# Side-chain changes in a minibinder against RspR

The target was the HTH-type transcriptional repressor RspR from Pseudomonadota.

Target sequence: MPVSEILNKSENLAERTYRQIEELLVTLQLQPGMIVSEGDLASRFGVSRTPIREALQRLARGGLIRVMPKRGLLVTEIDIQKQLRMLELRREVERLIARRAARLASPEERQDLRRIAADMAAAGHANDQDAFTSVDRRLNRLVAECGRNEFATEAMEQVQGLSRRFWYCHQQRFADVATSSALHQALAVEIAGGDEGAAGRASDTLLDYVESFTRAVLDKS

Starting binder: SRPMTYKDLEEASKTNKEAKGLYELAKSMERHAKANKDGKYTEEMFEVFLKAVLNFKQKLLEQ

Co-folded model of the target and the binder:
Amino acid sequence: MPVSEILNKSENLAERTYRQIEELLVTLQLQPGMIVSEGDLASRFGVSRTPIREALQRLARGGLIRVMPKRGLLVTEIDIQKQLRMLELRREVERLIARRAARLASPEERQDLRRIAADMAAAGHANDQDAFTSVDRRLNRLVAECGRNEFATEAMEQVQGLSRRFWYCHQQRFADVATSSALHQALAVEIAGGDEGAAGRASDTLLDYVESFTRAVLDKS
Amino acid sequence: SRPMTYKDLEEASKTNKEAKGLYELAKSMERHAKANKDGKYTEEMFEVFLKAVLNFKQKLLEQ
């Protein structure tokens, strides 16, 4: 096996492991307050402990888990007030990413964005929150890649998991999948269209909706 | 009260900053739907988007 293929296989496994654990956390299959072990996760995914530890380090940096000495890995609690502070950062960084993505996306990336927009429309039409959550992850990753700013991407990684989990936790009481899907679809379409101003407005509109959602959760409406 | 319309959003956009942003986005999305050059954004999809935006704006105004 060539050295390049071996390294590529290892990177794919660690990234895949990270995504799989993140989705369990985001979709509350690993619930806030729960304590889990590296061994249980390694067994569950059929992998050695090395990719698990690497994934857990990233998840800890993103705030979804915390290492508890002698007690295992704690799934962190959801903090509504933290979400409001995170939105201040998200608004500015996501607008920057969206504007850059509109300017810099390759023709292939623009085509991918249009496919994601169609998948968002389908999720909204079916009222399918799990489909929405999956397509949202794909959209966030692609838009960050199109923005070509590794510092903005890293900043978003620090808050993205917490934000996605918070949304998933409260969406049934406080969200409308049709509205959420429509606004994410608009972001994808505007970025693919290449107009920085339009992409920035789509990002701001989406964040206005996310802020309204977050405040509704806080107010217990 | 009666559902907000696209024309209501246009009128609100003349004096309300948030309504202006929503209206400009809606106009842009309408242009994408009419162009539909890749077959990926249709007028049906725009109608779903517009209904969502109008419902959202109406809720904000009622606060």

All structures and shifts in binding described here were computed, not measured.

## 1. Phenylalanine 49 to isoleucine

Changing the binder's phenylalanine 49 to isoleucine was predicted to destabilize binding greatly, so the starting design remained the reference. From helix 3, Phe49 had rested against the target's Ala182 and Ala186. Ile49 kept Ala182 but traded Ala186 for Gln185, and the binder's Asp38 lost its salt bridge to target Arg114. A broad ring probably covered the small alanines better.

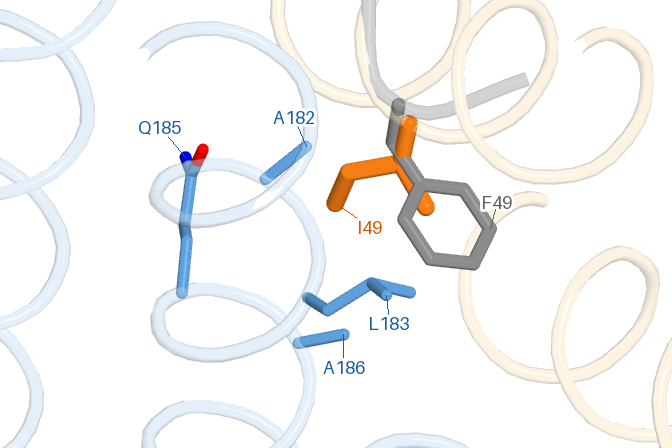
Phenylalanine 49 to isoleucine near Ala182, Gln185 and Ala186, with the old side chain gray, the new one orange and target residues blue. Dashes in these pictures mark polar contacts in a single prediction; the text goes by what most predictions agree on, which may be fewer bonds.

## 2. Asparagine 36 to aspartate, lysine 51 to proline

The variant with asparagine 36 to aspartate and lysine 51 to proline was expected to bind less tightly than the reference. Neither position touched the target steadily, before or after. Proline may have strained helix 3, and Asp38's salt bridge disappeared, but the cause was unclear.

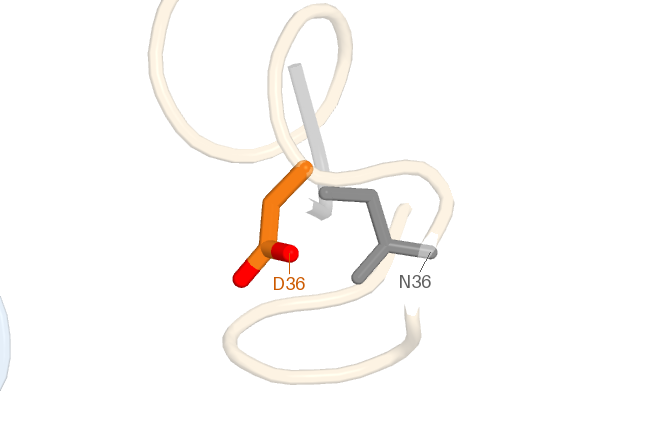
Asparagine 36 to aspartate, with no target residue near enough to draw.

## 3. Methionine 29 to glutamine

Given methionine 29 to glutamine, the model expected improved binding, and this variant became the reference. Met29, in helix 2, had lain against the target's Ala186, Val189 and Glu190. Gln29 stayed against Ala186 and added hydrogen bonds to its backbone and to Glu190. An amide of similar length apparently suited these polar groups better.

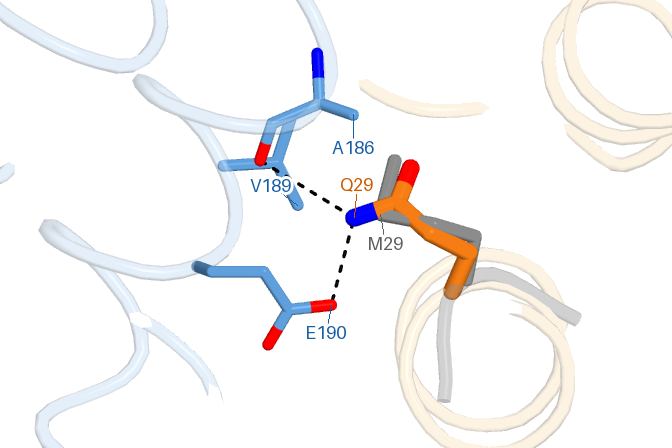
Methionine 29 to glutamine beside target Ala186, Val189 and Glu190.

## 4. Leucine 22 to tryptophan

Leucine 22 to tryptophan was computed to be destabilizing for binding and was dropped. Leu22, in helix 2, had only grazed target Thr205. Trp22 pressed against Leu183, Thr205 and Asp208 and hydrogen-bonded to Asp208, while the binder's Lys37 left target Arg114. These richer contacts did not explain the setback.

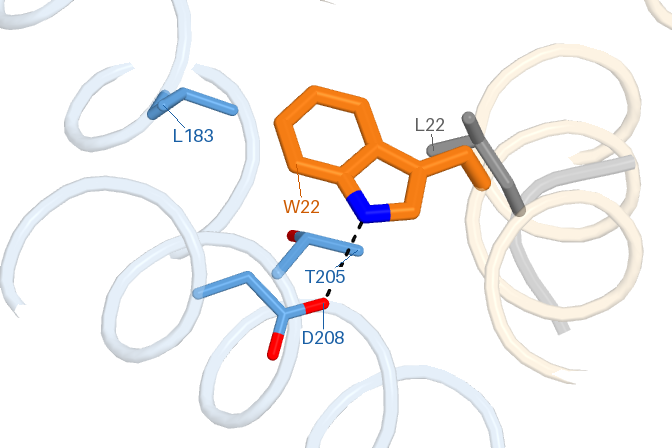
Leucine 22 to tryptophan among target Leu183, Thr205 and Asp208.

## 5. Glycine 21 to alanine, leucine 25 to isoleucine

The variant with glycine 21 to alanine and leucine 25 to isoleucine was predicted to bind far less tightly than the reference. Position 21 stayed at the fringe. Leu25, in helix 2, had nestled against the target's Glu190, Ala202 and Thr205, and Ile25 exchanged Glu190 for Arg201. Branching nearer the backbone may have spoiled the fit, though either change could have been responsible.

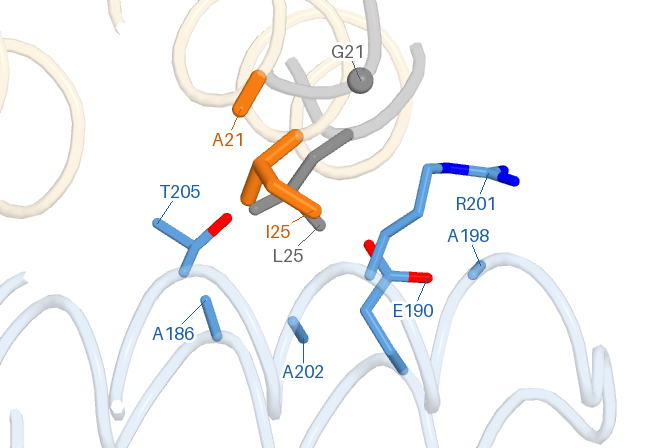
Leucine 25 to isoleucine and glycine 21 to alanine near target Glu190, Arg201, Ala202 and Thr205.

## 6. Lysine 37 to tryptophan, methionine 45 to tyrosine

Given lysine 37 to tryptophan and methionine 45 to tyrosine, the model expected sharply diminished binding. Loop position 37 moved from target Arg114 to Val189. Met45 had only skimmed the target, whereas Tyr45 hydrogen-bonded to the backbone of Ala121 and His125. The binder's Asp38 and Lys40 also lost Arg114, suggesting that the added bulk displaced the loop.

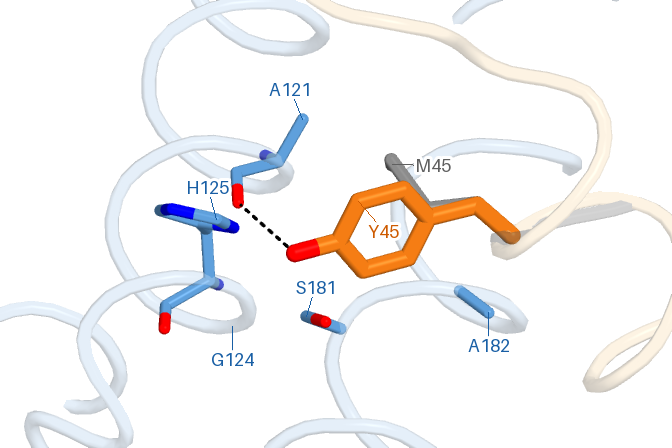
Methionine 45 to tyrosine near target Ala121, Gly124 and His125, with the old binder overlaid on the new pose.

## 7. Lysine 40 to phenylalanine, phenylalanine 56 to tyrosine

Lysine 40 to phenylalanine with phenylalanine 56 to tyrosine was predicted to stabilize binding, and both were carried forward. In the loop, Phe40 touched target Arg114 as lysine had, but without a competing positive charge. In helix 3, Tyr56 kept target Tyr209 and swapped Asp208 and Ser212 for Thr179. Either change could have supplied the gain.

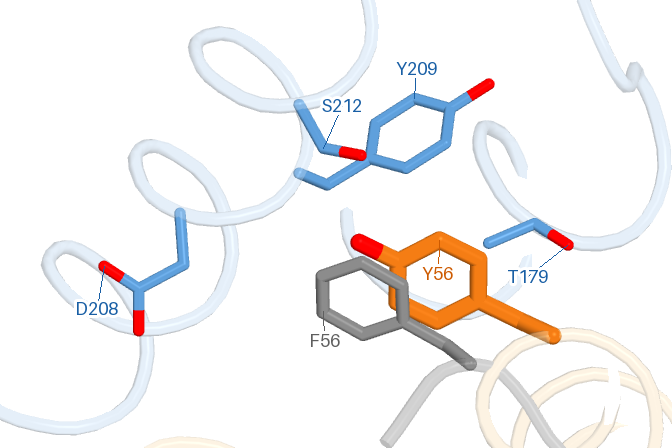
Phenylalanine 56 to tyrosine near target Thr179, Asp208, Tyr209 and Ser212.

## 8. Glutamine 29 to asparagine, phenylalanine 49 to valine

The variant with glutamine 29 to asparagine and phenylalanine 49 to valine was expected to bind much less tightly than the reference. The shorter Asn29 still bonded to target Glu190 but lost Val189 and the hydrogen bond to Ala186's backbone. Val49 exchanged Ala186 for Gln185, as isoleucine had. Lost reach at either position could have mattered.

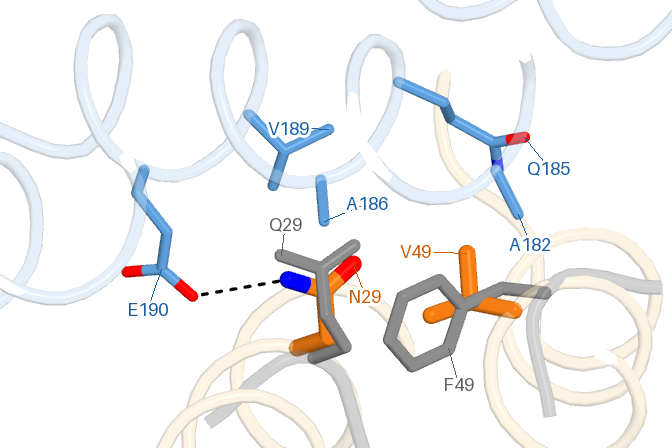
Glutamine 29 to asparagine and phenylalanine 49 to valine near target Ala182, Ala186 and Glu190.

## 9. Leucine 25 to histidine

Given leucine 25 to histidine, the model expected greatly diminished binding. His25 retained the target's Ala186, Ala202 and Thr205 but lost Glu190, and the binder's Gln29 slipped off Val189. A flat, polar ring seemed a poor substitute in this largely nonpolar niche.

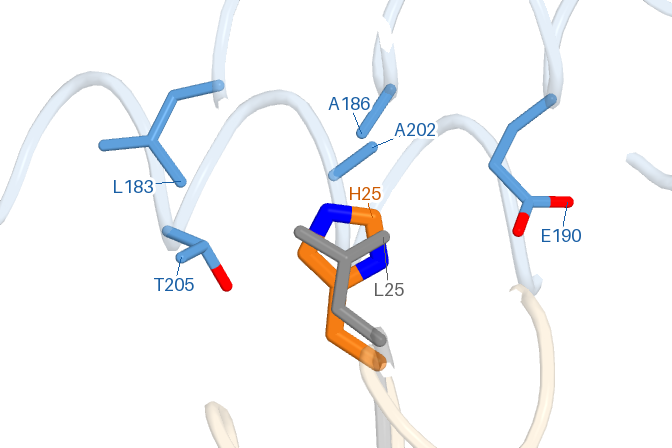
Leucine 25 to histidine among target Ala186, Glu190, Ala202 and Thr205.

## 10. Leucine 25 to alanine, tyrosine 56 to threonine

Leucine 25 to alanine with tyrosine 56 to threonine was computed to be strongly destabilizing for binding. Ala25 merely brushed the target's Glu190 and Thr205, while Thr56 lost Thr179 and scarcely reached Tyr209. Shrinking both side chains probably left gaps in the interface.

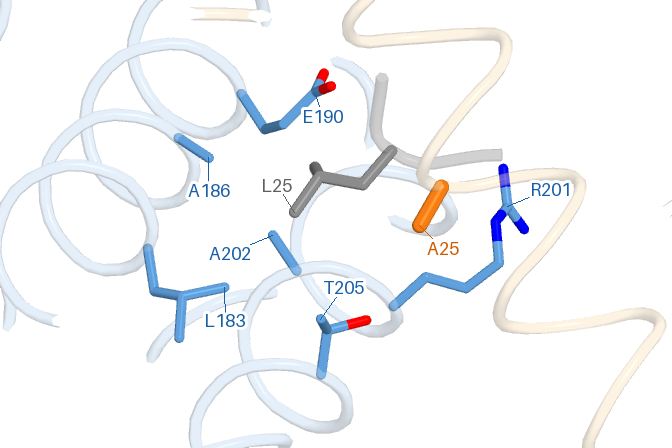
Leucine 25 to alanine near target Ala186, Glu190, Ala202 and Thr205.

## 11. Serine 28 to alanine, lysine 59 to leucine

The variant with serine 28 to alanine and lysine 59 to leucine was predicted to bind less tightly than the reference. Ala28, in helix 2, lacked the hydroxyl that had bonded to target Glu190. Leu59, in helix 3, could not keep lysine's salt bridge to target Asp176. Either missing polar link might have accounted for the decline.

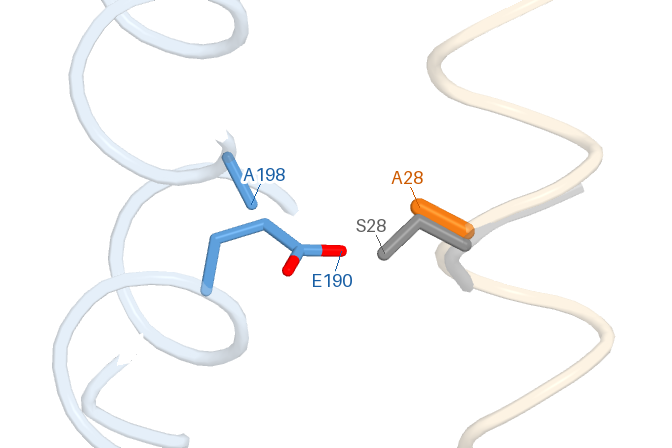
Serine 28 to alanine beside target Glu190 and Ala198.

## 12. Glutamate 18 to aspartate, leucine 25 to phenylalanine

Given glutamate 18 to aspartate and leucine 25 to phenylalanine, the model expected much weaker binding. Asp18 lost glutamate's faint contact with target Asp208. Phe25 kept all of leucine's partners, but the binder's Gln29 left Val189 and its Tyr56 left Thr179. The larger ring may have nudged the helices out of position.

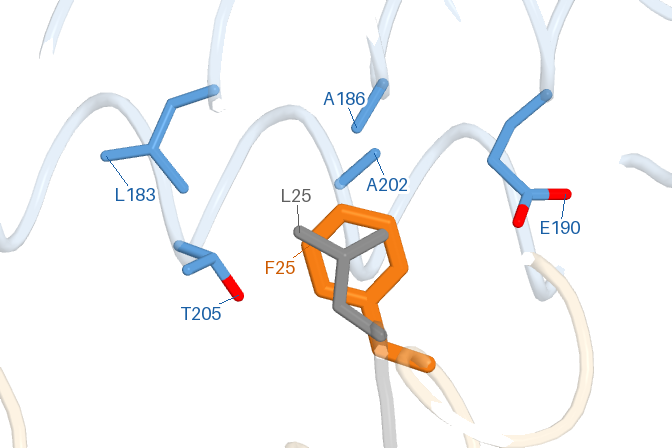
Leucine 25 to phenylalanine among target Ala186, Glu190, Ala202 and Thr205.

## 13. Glutamate 18 to arginine, alanine 52 to leucine

Glutamate 18 to arginine with alanine 52 to leucine was predicted to stabilize binding, and this variant became the reference. In helix 2, Glu18 had put a negative charge near target Asp208. Arg18 formed salt bridges with Asp208 and Glu211, despite the target's positive Arg91 nearby. Leu52 touched target Ala178, as alanine had. Charge reversal was a plausible explanation, though it was not tested alone.

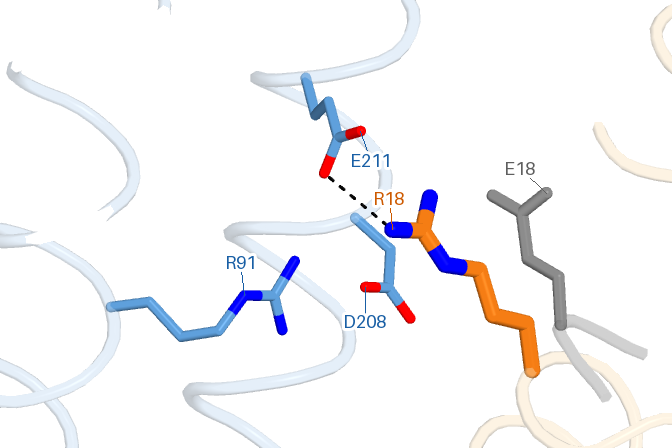
Glutamate 18 to arginine near target Arg91, Asp208 and Glu211.

## 14. Arginine 18 to lysine, serine 28 to threonine

The variant with arginine 18 to lysine and serine 28 to threonine was expected to bind less tightly than the reference. Thr28 preserved the hydrogen bond to target Glu190. Lys18 still touched Asp208 but lost the salt bridges, hinting that arginine's reach and forked tip mattered beyond its charge.

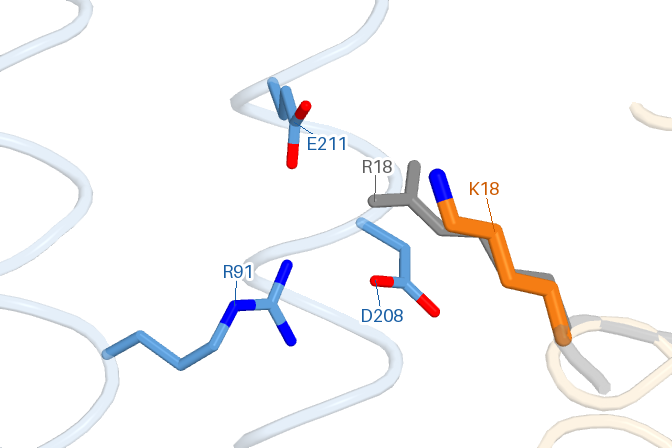
Arginine 18 to lysine near target Arg91, Asp208 and Glu211.

## 15. Glycine 21 to methionine, glutamine 29 to asparagine

Given glycine 21 to methionine and glutamine 29 to asparagine, the model expected severely diminished binding. Glycine had hardly met the target, whereas Met21 reached Arg201 and Asp204. Asn29 still bonded to target Glu190, but both it and the binder's Leu25 lost Ala186. Crowding at 21 or shortening at 29 may have unseated helix 2.

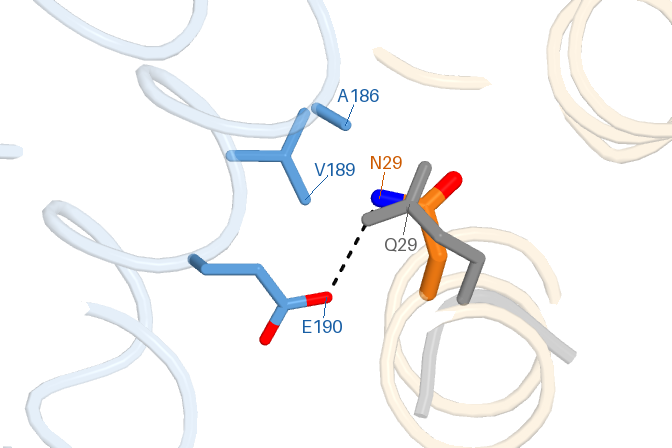
Glutamine 29 to asparagine beside target Ala186, Val189 and Glu190.

## 16. Arginine 18 to tyrosine, tyrosine 41 to histidine

Arginine 18 to tyrosine with tyrosine 41 to histidine was computed to destabilize binding greatly. Uncharged Tyr18 touched target Asp208 but gave up the salt bridges. In the loop, Tyr41 had leaned on target Val189, which His41 only grazed. Both losses may have contributed.

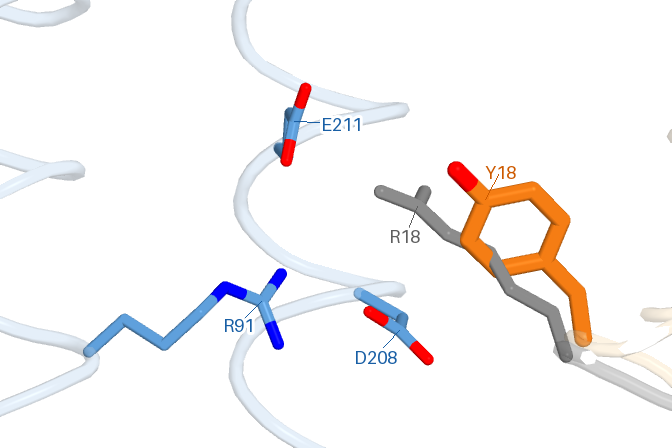
Arginine 18 to tyrosine near target Arg91, Asp208 and Glu211.

## What the target wants

Variant 13 was the best overall, with a confidently modelled interface and predicted binding far better than the start. It carried the new Arg18, Gln29, Phe40, Leu52 and Tyr56.

Final binder: SRPMTYKDLEEASKTNKRAKGLYELAKSQERHAKANKDGFYTEEMFEVFLKLVLNYKQKLLEQ

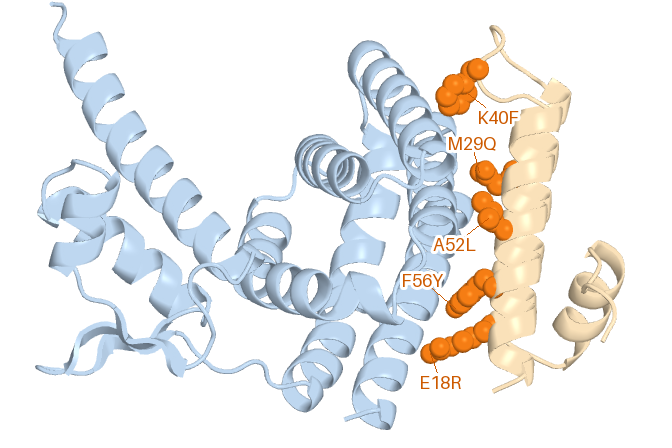
The final complex, with the target pale blue, the binder pale orange and side chains that differ from the start as orange spheres.

On the binder's helix 2, the predictions favored arginine at 18 for the target's Asp208 and Glu211, and leucine at 25 in the niche lined by Ala186, Ala202 and Thr205. They also favored hydrogen-bonding side chains around target Glu190: Ser28, Gln29 and the unchanged His32.

Elsewhere, the preferred design used large side chains, mostly aromatic. The loop's Phe40 covered target Arg114, Ala117 and Val189, with Tyr41 also on Val189. On helix 3, Phe49 covered Ala182 and Ala186, Leu52 met Ala178, and Tyr56 met Thr179 and Tyr209.

The predictions argued against replacing Leu25, shrinking Phe49 or putting tryptophan at 22. Less certainly, since these came in pairs, they disfavored shortening Gln29, replacing Arg18, enlarging Gly21, adding bulk at 37 and 45, and placing proline in helix 3.